The target was the prolyl-tRNA editing protein ProX from the Asgard group, possibly a single domain of it: MEPALAAWLEENGVEYKIHTHPAVFTAAEAKIHCSHIPGLHCKNLFLKEKDTENFYLVTIPADQRLDIKSLRSKLKSAHLTFANEEDLEKYLGLTKGAVSPLGLVNDKTNKVVIVLEEIVWEANKVTFHPNINTKTLELSKDSFHRFIKNTGNRLLVLDL

The starting design was a 63-residue minibinder: SAYERKLRRRAREQIEKDGVRNEDDFWDAVMNLYEELAFEPEFTLSFDELFALAREVWDEMNQ

Co-folded model of the target and the binder:
């Protein structure tokens, strides 16, 4: 875990368990190396409203598909596209394979809107890679809620 | 190629599943397809490249 992320979590009173495992790039590798880790596994999409600077980080359960038309309707946004690698590094300090809400600590201008599926927000435990795919953070509901609150980013909890 | 034929089949299936009737529906369908494909290790197309491939498929379906 990056020292800056670890320091931020500790300074903001966000408790976590950390698990170390071989690098995970696929769902099959995740089953082998991460399925024993308790908590809801998530997938994360960094999206942009087309022709704007409006960014959304969307987090849903890992086994759930996102319907973009439904999402766009609920956001009342124009067409959505995936944010490019330059935007991902600029706003989250992340690469494509490591997208998670934990990257929000790098969003110094609070530009990114956090969009959480209701199941993720209400889960007793959630798991995310802490900006590296050889580690997994396990956060309780209270710790995850504290994390999100302390980012200062706008939050939307939606039934997706 | 075999992979390209697979992508074109997936695009046709997505267009049919989403009930694409107009350009707005088509855009949303390609976003849905890209979201599904982006987590597959062999997928290397950008969104724009997938969009162009899917448009060829949709044009063929409308002939």
């Amino acid at each position: 875990m990056e020292p800056a992320l670890a320091a931020w979590l500790e300074e903001n009173g966000v408790e976590y368990k950390i698990h170390t495992h071989p690098a995970v790039f696929t769902a099959a590798e995740a089953k082998i190396h991460c399925s024993h880790i308790p908590g809801l596994h998530c997938k994360n999409l960094f999206l942009k409203e087309k022709d704007t600077e409006n960014f959304y980080l969307v987090t849903i359960p890992a086994d759930q598909r996102l319907d973009i038309k439904s999402l766009r309707s609920k956001l009342k946004s124009a067409h959505l596209t995936f944010a490019n690698e330059e935007d991902l590094e600029k706003y989250l300090g992340l690469t494509k394979g490591a997208v998670s809400p934990l990257g929000l600590v790098n969003d110094k201008t609070n530009k990114v809107v956090i969009v959480l599926e209701e199941i993720v927000w209400e889960a007793n435990k959630v798991t995310f890679h802490p900006n590296i795919n050889t580690k997994t953070l396990e956060l309780s509901k209270d710790s995850f809620h504290r994390f999100i609150k302390n980012t200062g980013n706008r939050l939307l909890v939606l039934d997706l | 190629s075999a992979y390209e034929r697979k992508l074109r089949r997936r695009a046709r299936e997505q267009i049919e599943k989403d009930g694409v009737r107009n350009e707005d529906d088509f855009w949303d369908a390609v976003m849905n397809l890209y979201e599904e494909l982006a987590f597959e290790p062999e997928f290397t197309l950008s969104f724009d490249e997938l969009f162009a491939l899917a448009r060829e498929v949709w044009d063929e379906m409308n002939q």

The site on the target combined a hydrophobic patch (Leu45, Ile68, Leu80 and Phe82) with basic residues (Lys43, Lys50, Arg65, Lys69 and Arg72), alongside His79 and Thr81. The binder met it mainly through its second helix. All structures and binding effects described here were computed, and none was measured. Each step applied swaps to the incumbent, the best binder so far, and was judged against it.

The first step made N32L and E36I in helix 2. Asn32 had rested on the target's Ile68 and hydrogen-bonded to its backbone, while Glu36 formed a salt bridge with the target's Arg65. The pair was predicted to be harmless, and the incumbent stayed. Leu32 now lay against Arg65, which Ile36 only grazed, so the original polar contacts seemed replaceable.

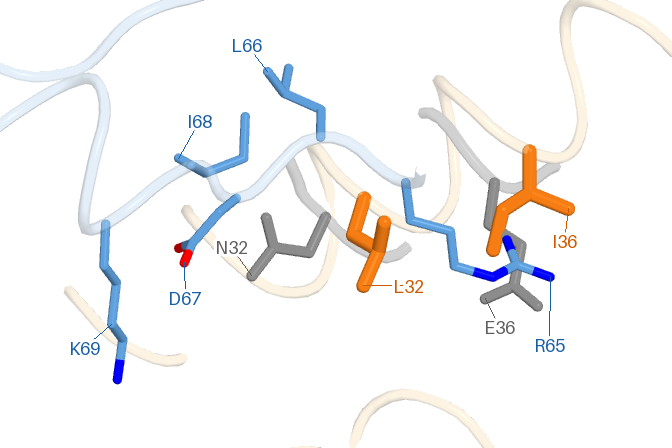
N32L and E36I near the target's Arg65 and Ile68, with old side chains gray, new ones orange and target residues blue. Dashes in these pictures mark polar contacts in a single prediction; the text goes by what most predictions agree on, which may be fewer bonds.

Step 2 combined E35K and F39L. Glu35 had paired with the target's Lys43 and touched Leu45 and Phe82, and the loop residue Phe39 leaned on the same lysine. The variant scored below the incumbent. No reliable binding mode emerged, perhaps because Lys35 put a positive charge where Lys43 would repel it.

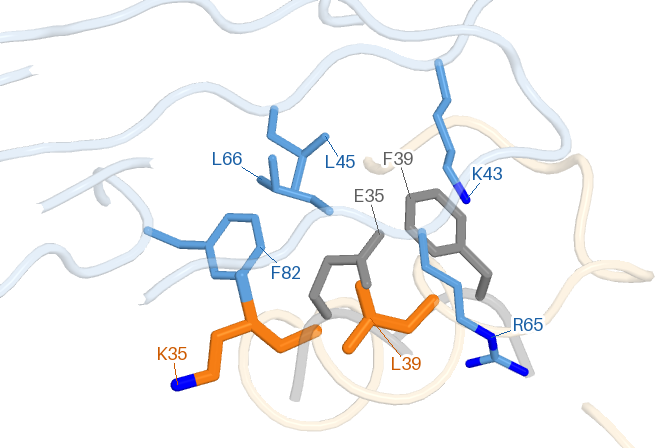
E35K and F39L beside the target's Lys43, Leu45 and Phe82.

Step 3 introduced Q14R, M31V and F47Y, one in each helix. Gln14 had no lasting contact, Met31 reached across the target's Ile68, Leu80, Thr81 and Phe82, and Phe47 brushed Thr81. A large predicted gain made this the incumbent. Val31 touched only Ile68, Tyr47 settled against Thr81 and Phe82, and Arg14 sat near the like-charged Arg65. The shorter valine may have let the tyrosine approach, but no swap could be credited alone.

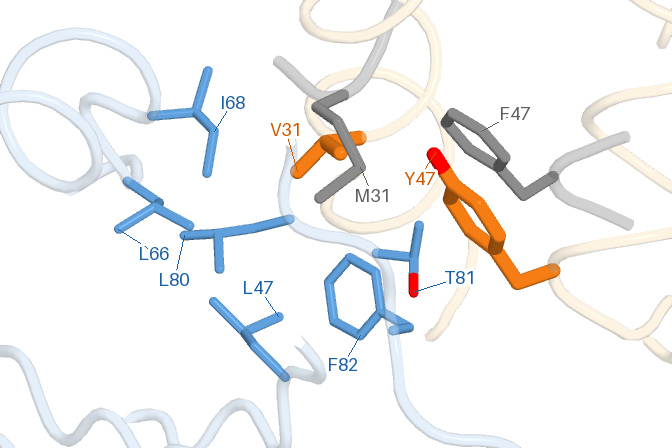
M31V and F47Y facing the target's Ile68, Thr81 and Phe82.

In helix 2, step 4 made V31M and N32D. Val31 had rested on the target's Ile68, and Asn32 now shared a backbone hydrogen bond with Arg65. The design scored far below the incumbent. The model could not place it with confidence, leaving open whether added bulk or added charge was responsible.

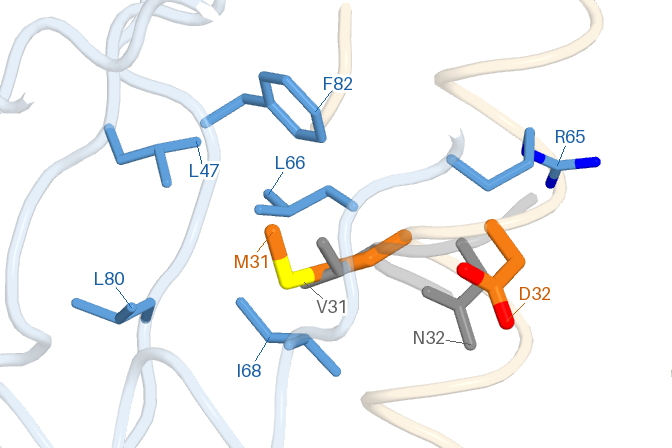
V31M and N32D near the target's Arg65, Ile68 and Phe82.

R14Y and E35V came in step 5. Arg14 had been close to the target's Arg65, while Glu35 bridged to Lys43 and Arg65 and hydrogen-bonded to the Leu66 backbone. Together the swaps were predicted to be very harmful. Tyr14 hardly reached Arg65, and Val35 kept only nonpolar contacts, with Leu45, Leu66 and Phe82. Losing the carboxylate probably left the nearby positive charges without a partner.

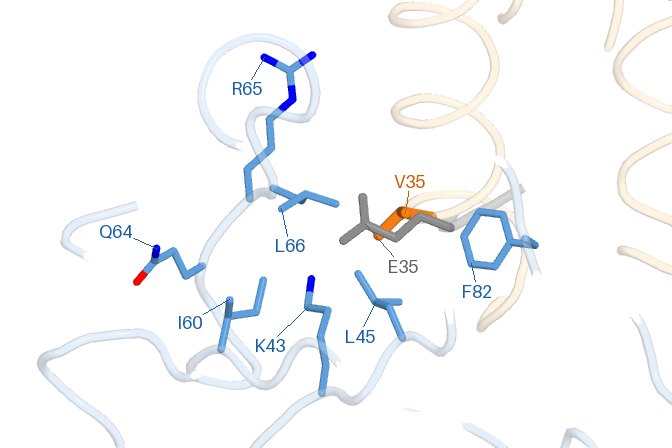
E35V among the target's Lys43, Leu45, Arg65 and Leu66.

Step 6 joined E16R with the reversions V31M and Y47F. Glu16 had no steady partner, Val31 touched the target's Ile68, and Tyr47 lay on Thr81 and Phe82. The result was a predicted loss. Arg16 found no partner either, Met31 regained its broad reach, and Phe47 barely met Thr81. This suggested that valine and tyrosine together suited the patch better, despite methionine's wider contacts.

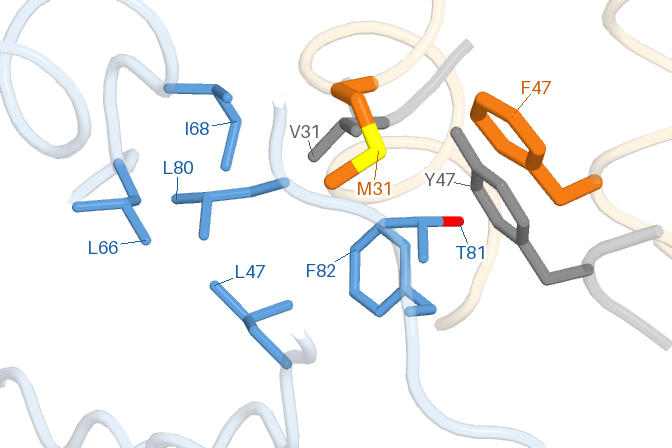
V31M and Y47F against the target's Ile68, Leu80, Thr81 and Phe82.

Step 7 comprised R14K, E40T and Y47E. Arg14 had neighbored the target's Arg65, the loop residue Glu40 had no steady contact, and Tyr47 covered Thr81 and Phe82. The variant underperformed in silico. Lys14 and Thr40 stayed clear of the target, while Glu47 retained the packing and added hydrogen bonds to Thr81 and the Phe82 backbone. The contacts did not explain the loss, although removing water from a carboxylate can cost more than its hydrogen bonds repay.

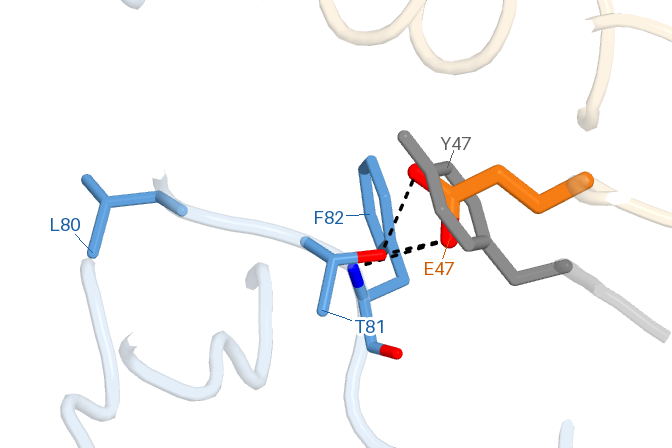
Y47E next to the target's Leu80, Thr81 and Phe82.

In step 8, E35Q and E36R changed adjacent acids. Glu35 had held the target's Lys43 and Arg65, and Glu36 merely grazed Arg65. This design scored below the incumbent. Gln35 preserved the hydrogen bond to the Leu66 backbone but could form no salt bridge, and Arg36 pressed against Arg65. Both swaps made the binder more positive opposite a basic surface, a plausible cause.

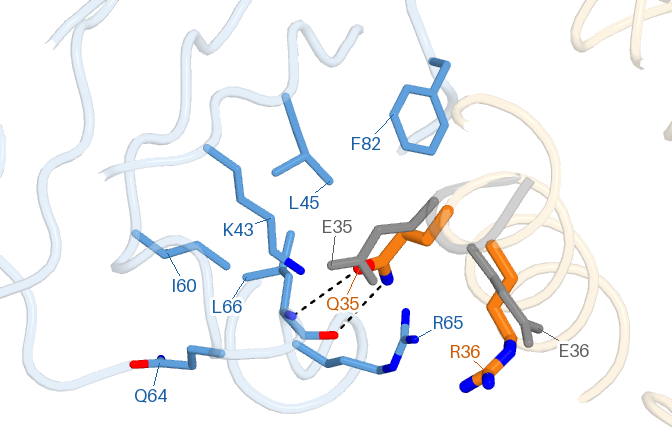
E35Q and E36R opposite the target's Lys43, Arg65 and Leu66.

Step 9 made D28G, Y34M and E35L along helix 2. Asp28 had paired with the target's Arg72 and touched Ile68, Tyr34 leaned on Phe82, and Glu35 bridged to Lys43 and Arg65. A large predicted loss followed. The binder shifted, and its Asp24 left the target's His79 for Lys69 and Arg72. Gly28 made little contact, Met34 touched Leu45 and Phe82, and Leu35 touched Lys43 and Leu45. Removing both acids likely unmoored the helix, which glycine may also have destabilized.

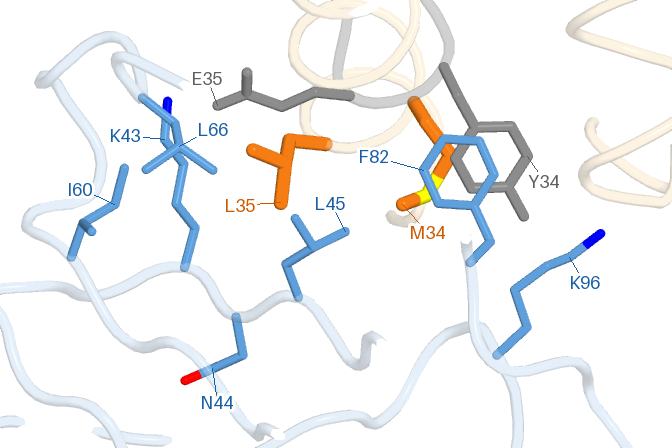
E35L and Y34M near the target's Lys43, Leu45 and Phe82.

Step 10 was the single swap N32S, at the residue that shared a backbone hydrogen bond with the target's Arg65. It outperformed the incumbent in silico and replaced it. Ser32 itself only brushed Ile68, but the binder's Asp28 gained a salt bridge to Lys69 and its Val31 reached Phe82. A smaller side chain may have allowed these neighbors to seat more closely.

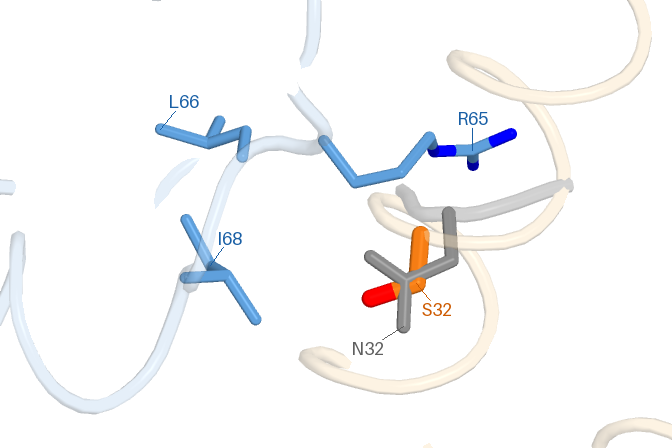
N32S beside the target's Arg65, Leu66 and Ile68.

Step 11 paired D28E with Y47L. Asp28 had lain on the target's Ile68 and bridged to Lys69 and Arg72, while Tyr47 rested on Thr81 and Phe82. The pair scored far below the incumbent, and its position on the target was uncertain. Since charge was conserved, the acid's extra length or the missing aromatic ring could have been the cause.

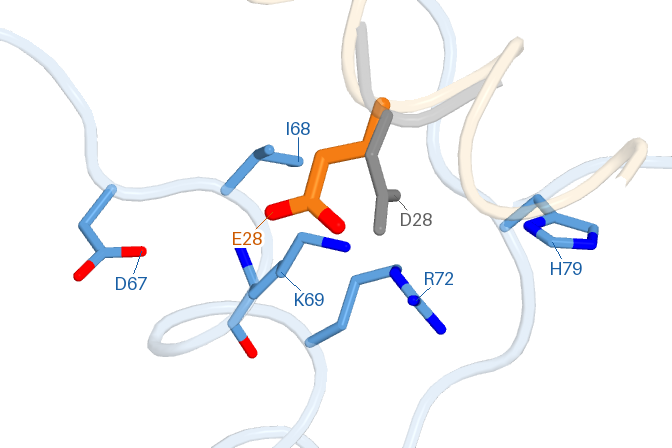
D28E laid onto the earlier design's pose, near the target's Lys69 and Arg72.

D28Y, E35Q and Y47H made up step 12. Asp28 had engaged the target's Lys69 and Arg72, Glu35 its Lys43, and Tyr47 its Thr81 and Phe82. The combination was predicted to be very harmful. No dependable complex was modelled, as might be expected with both acids neutralized, though the histidine could also have contributed.

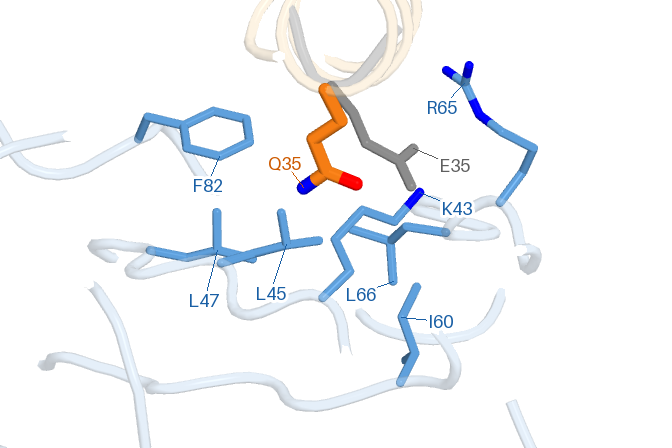
E35Q laid onto the earlier design's pose, near the target's Lys43 and Arg65.

Step 13 made S32D and, in a binder loop, L45M. Ser32 had just reached the target's Ile68, and the binder's Leu45 skimmed the target's Lys96. The variant underperformed badly in silico. Met45 gained a backbone hydrogen bond with Lys96, but Asp32 only grazed Arg65, Leu66 and Ile68, and the binder's Asp28 lost its bridge to Lys69. As in step 4, an aspartate at 32 was suspect, here apparently lacking a charged partner.

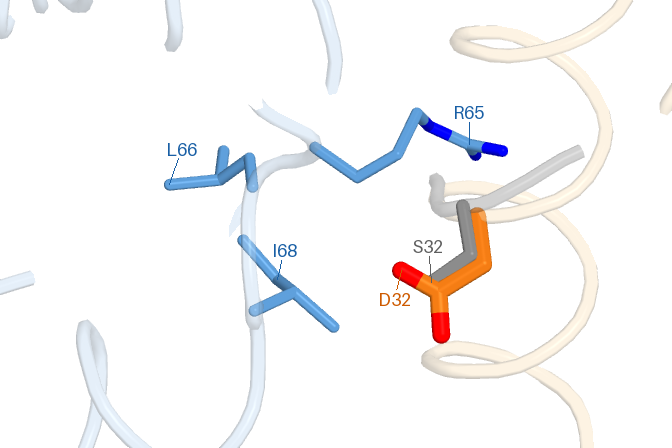
S32D facing the target's Arg65, Leu66 and Ile68.

Step 14 brought W27Y and A38M into helix 2. Trp27 had lain against the target's Lys50, His79 and Thr81, and Ala38 had no steady contact. The swaps gave a predicted gain and were both carried forward. Tyr27 kept Lys50 and His79, while Met38 extended onto the target's Leu45 and Phe82. Fuller coverage of the hydrophobic patch was a likely reason, although neither swap was tested separately.

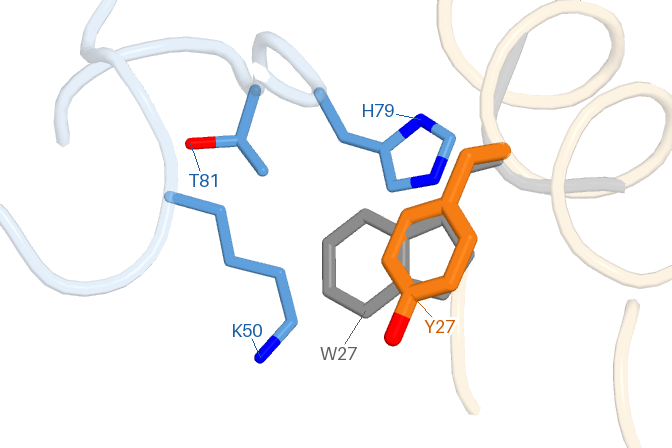
W27Y beside the target's Lys50, His79 and Thr81.

Step 15 combined Y34W, E35G and F39I. Tyr34 had touched the target's Phe82, Glu35 was tied to Lys43, Arg65 and Leu66, and Phe39 lay on Lys43. The design scored far below the incumbent. Trp34 stayed on Phe82, but Gly35 and Ile39 made only glancing contacts, and the binder's Tyr47 came away from Thr81 and Phe82. Losing the glutamate probably loosened the interface, and the bulkier tryptophan may have crowded it.

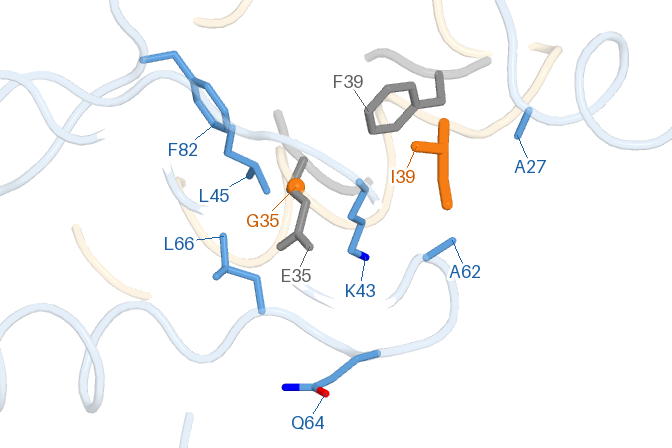
E35G and F39I near the target's Ala27, Lys43 and Leu45.

Step 16 made E35K alone, replacing the partner of the target's Lys43, Arg65 and Leu66 backbone. The predicted loss was large, and no convincing bound arrangement remained. Charge reversal here was thus sufficient to spoil the modelled complex, most likely through repulsion from the two basic residues.

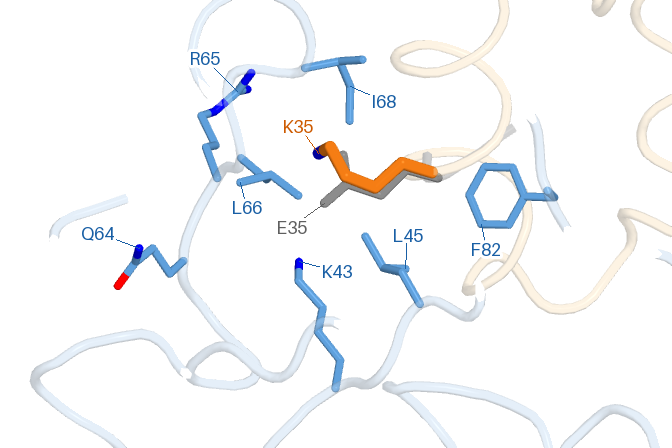
E35K close to the target's Lys43, Arg65 and Leu66.

In step 17, E35D shortened the same glutamate, which had also packed against the target's Leu45, Arg65 and Leu66. The swap scored level with the incumbent and was not adopted. Asp35 gave up that packing and the Arg65 bridge, yet kept the Lys43 bridge and the hydrogen bond to the Leu66 backbone. Charge appeared to matter more than length.

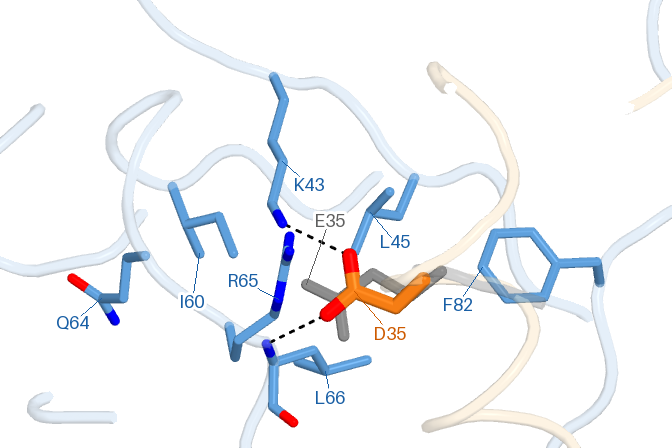
E35D among the target's Lys43, Arg65 and Leu66.

Step 18 made S32D, E35D and Y47W. Ser32 had by then shared a backbone hydrogen bond with the target's Arg65, Glu35 held Lys43, Arg65 and Leu66, and Tyr47 lay on Thr81 and Phe82. The set was predicted to be very harmful. Trp47 kept the tyrosine's contacts, but Asp32 barely engaged the target and Asp35 retained only the Lys43 bridge. Because E35D alone had been harmless in the model, suspicion fell again on Asp32, without clearing the tryptophan.

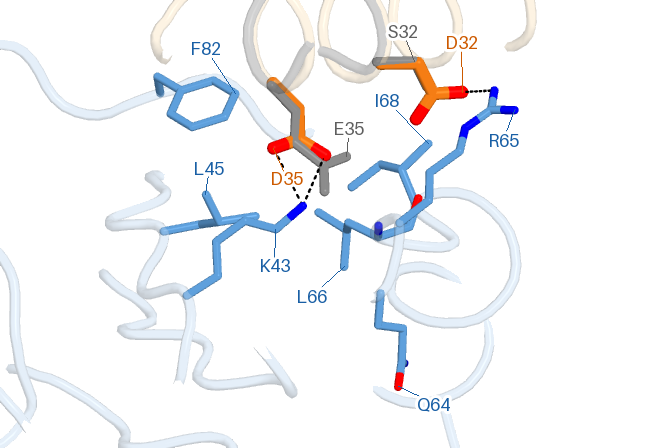
E35D and S32D near the target's Lys43, Arg65 and Ile68.

The best design came from step 14 and carried Q14R, W27Y, M31V, N32S, A38M and F47Y. It scored far above the start, with a confidently predicted interface.

Its sequence was: SAYERKLRRRARERIEKDGVRNEDDFYDAVVSLYEELMFEPEFTLSYDELFALAREVWDEMNQ

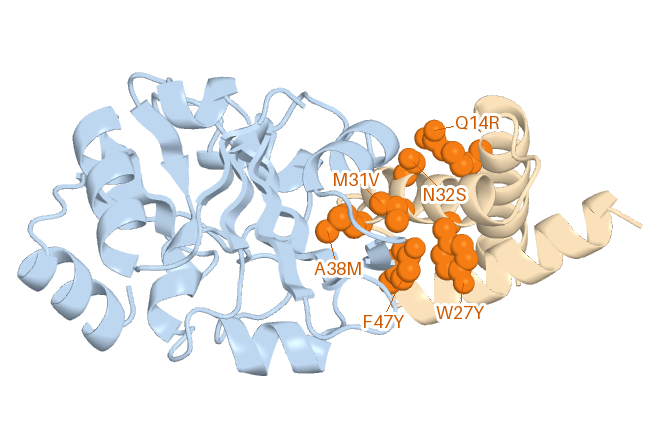
The final complex, with the target pale blue, the binder pale orange and the side chains that differ from the start as orange spheres.

For this target, the predictions favored a helix that set acids against the basic residues and nonpolar side chains against the hydrophobic patch. The clearest requirement was glutamate or aspartate at binder position 35, facing the target's Lys43 and Leu66 backbone. The binder's Asp28 and Asp25 complemented Arg72 and Lys69, while its Asp24 and Tyr27 met His79. The patch was best served by a compact valine at 31, tyrosines at 34 and 47, and methionine at 38, all touching the target's Phe82, though this evidence came from combined swaps. Position 32 favored a small, neutral serine. The predictions argued most directly against lysine at 35. They also disfavored every variant with a neutral residue there, an aspartate at 32, or a replacement for Asp28 or Tyr47, although those swaps were never made alone.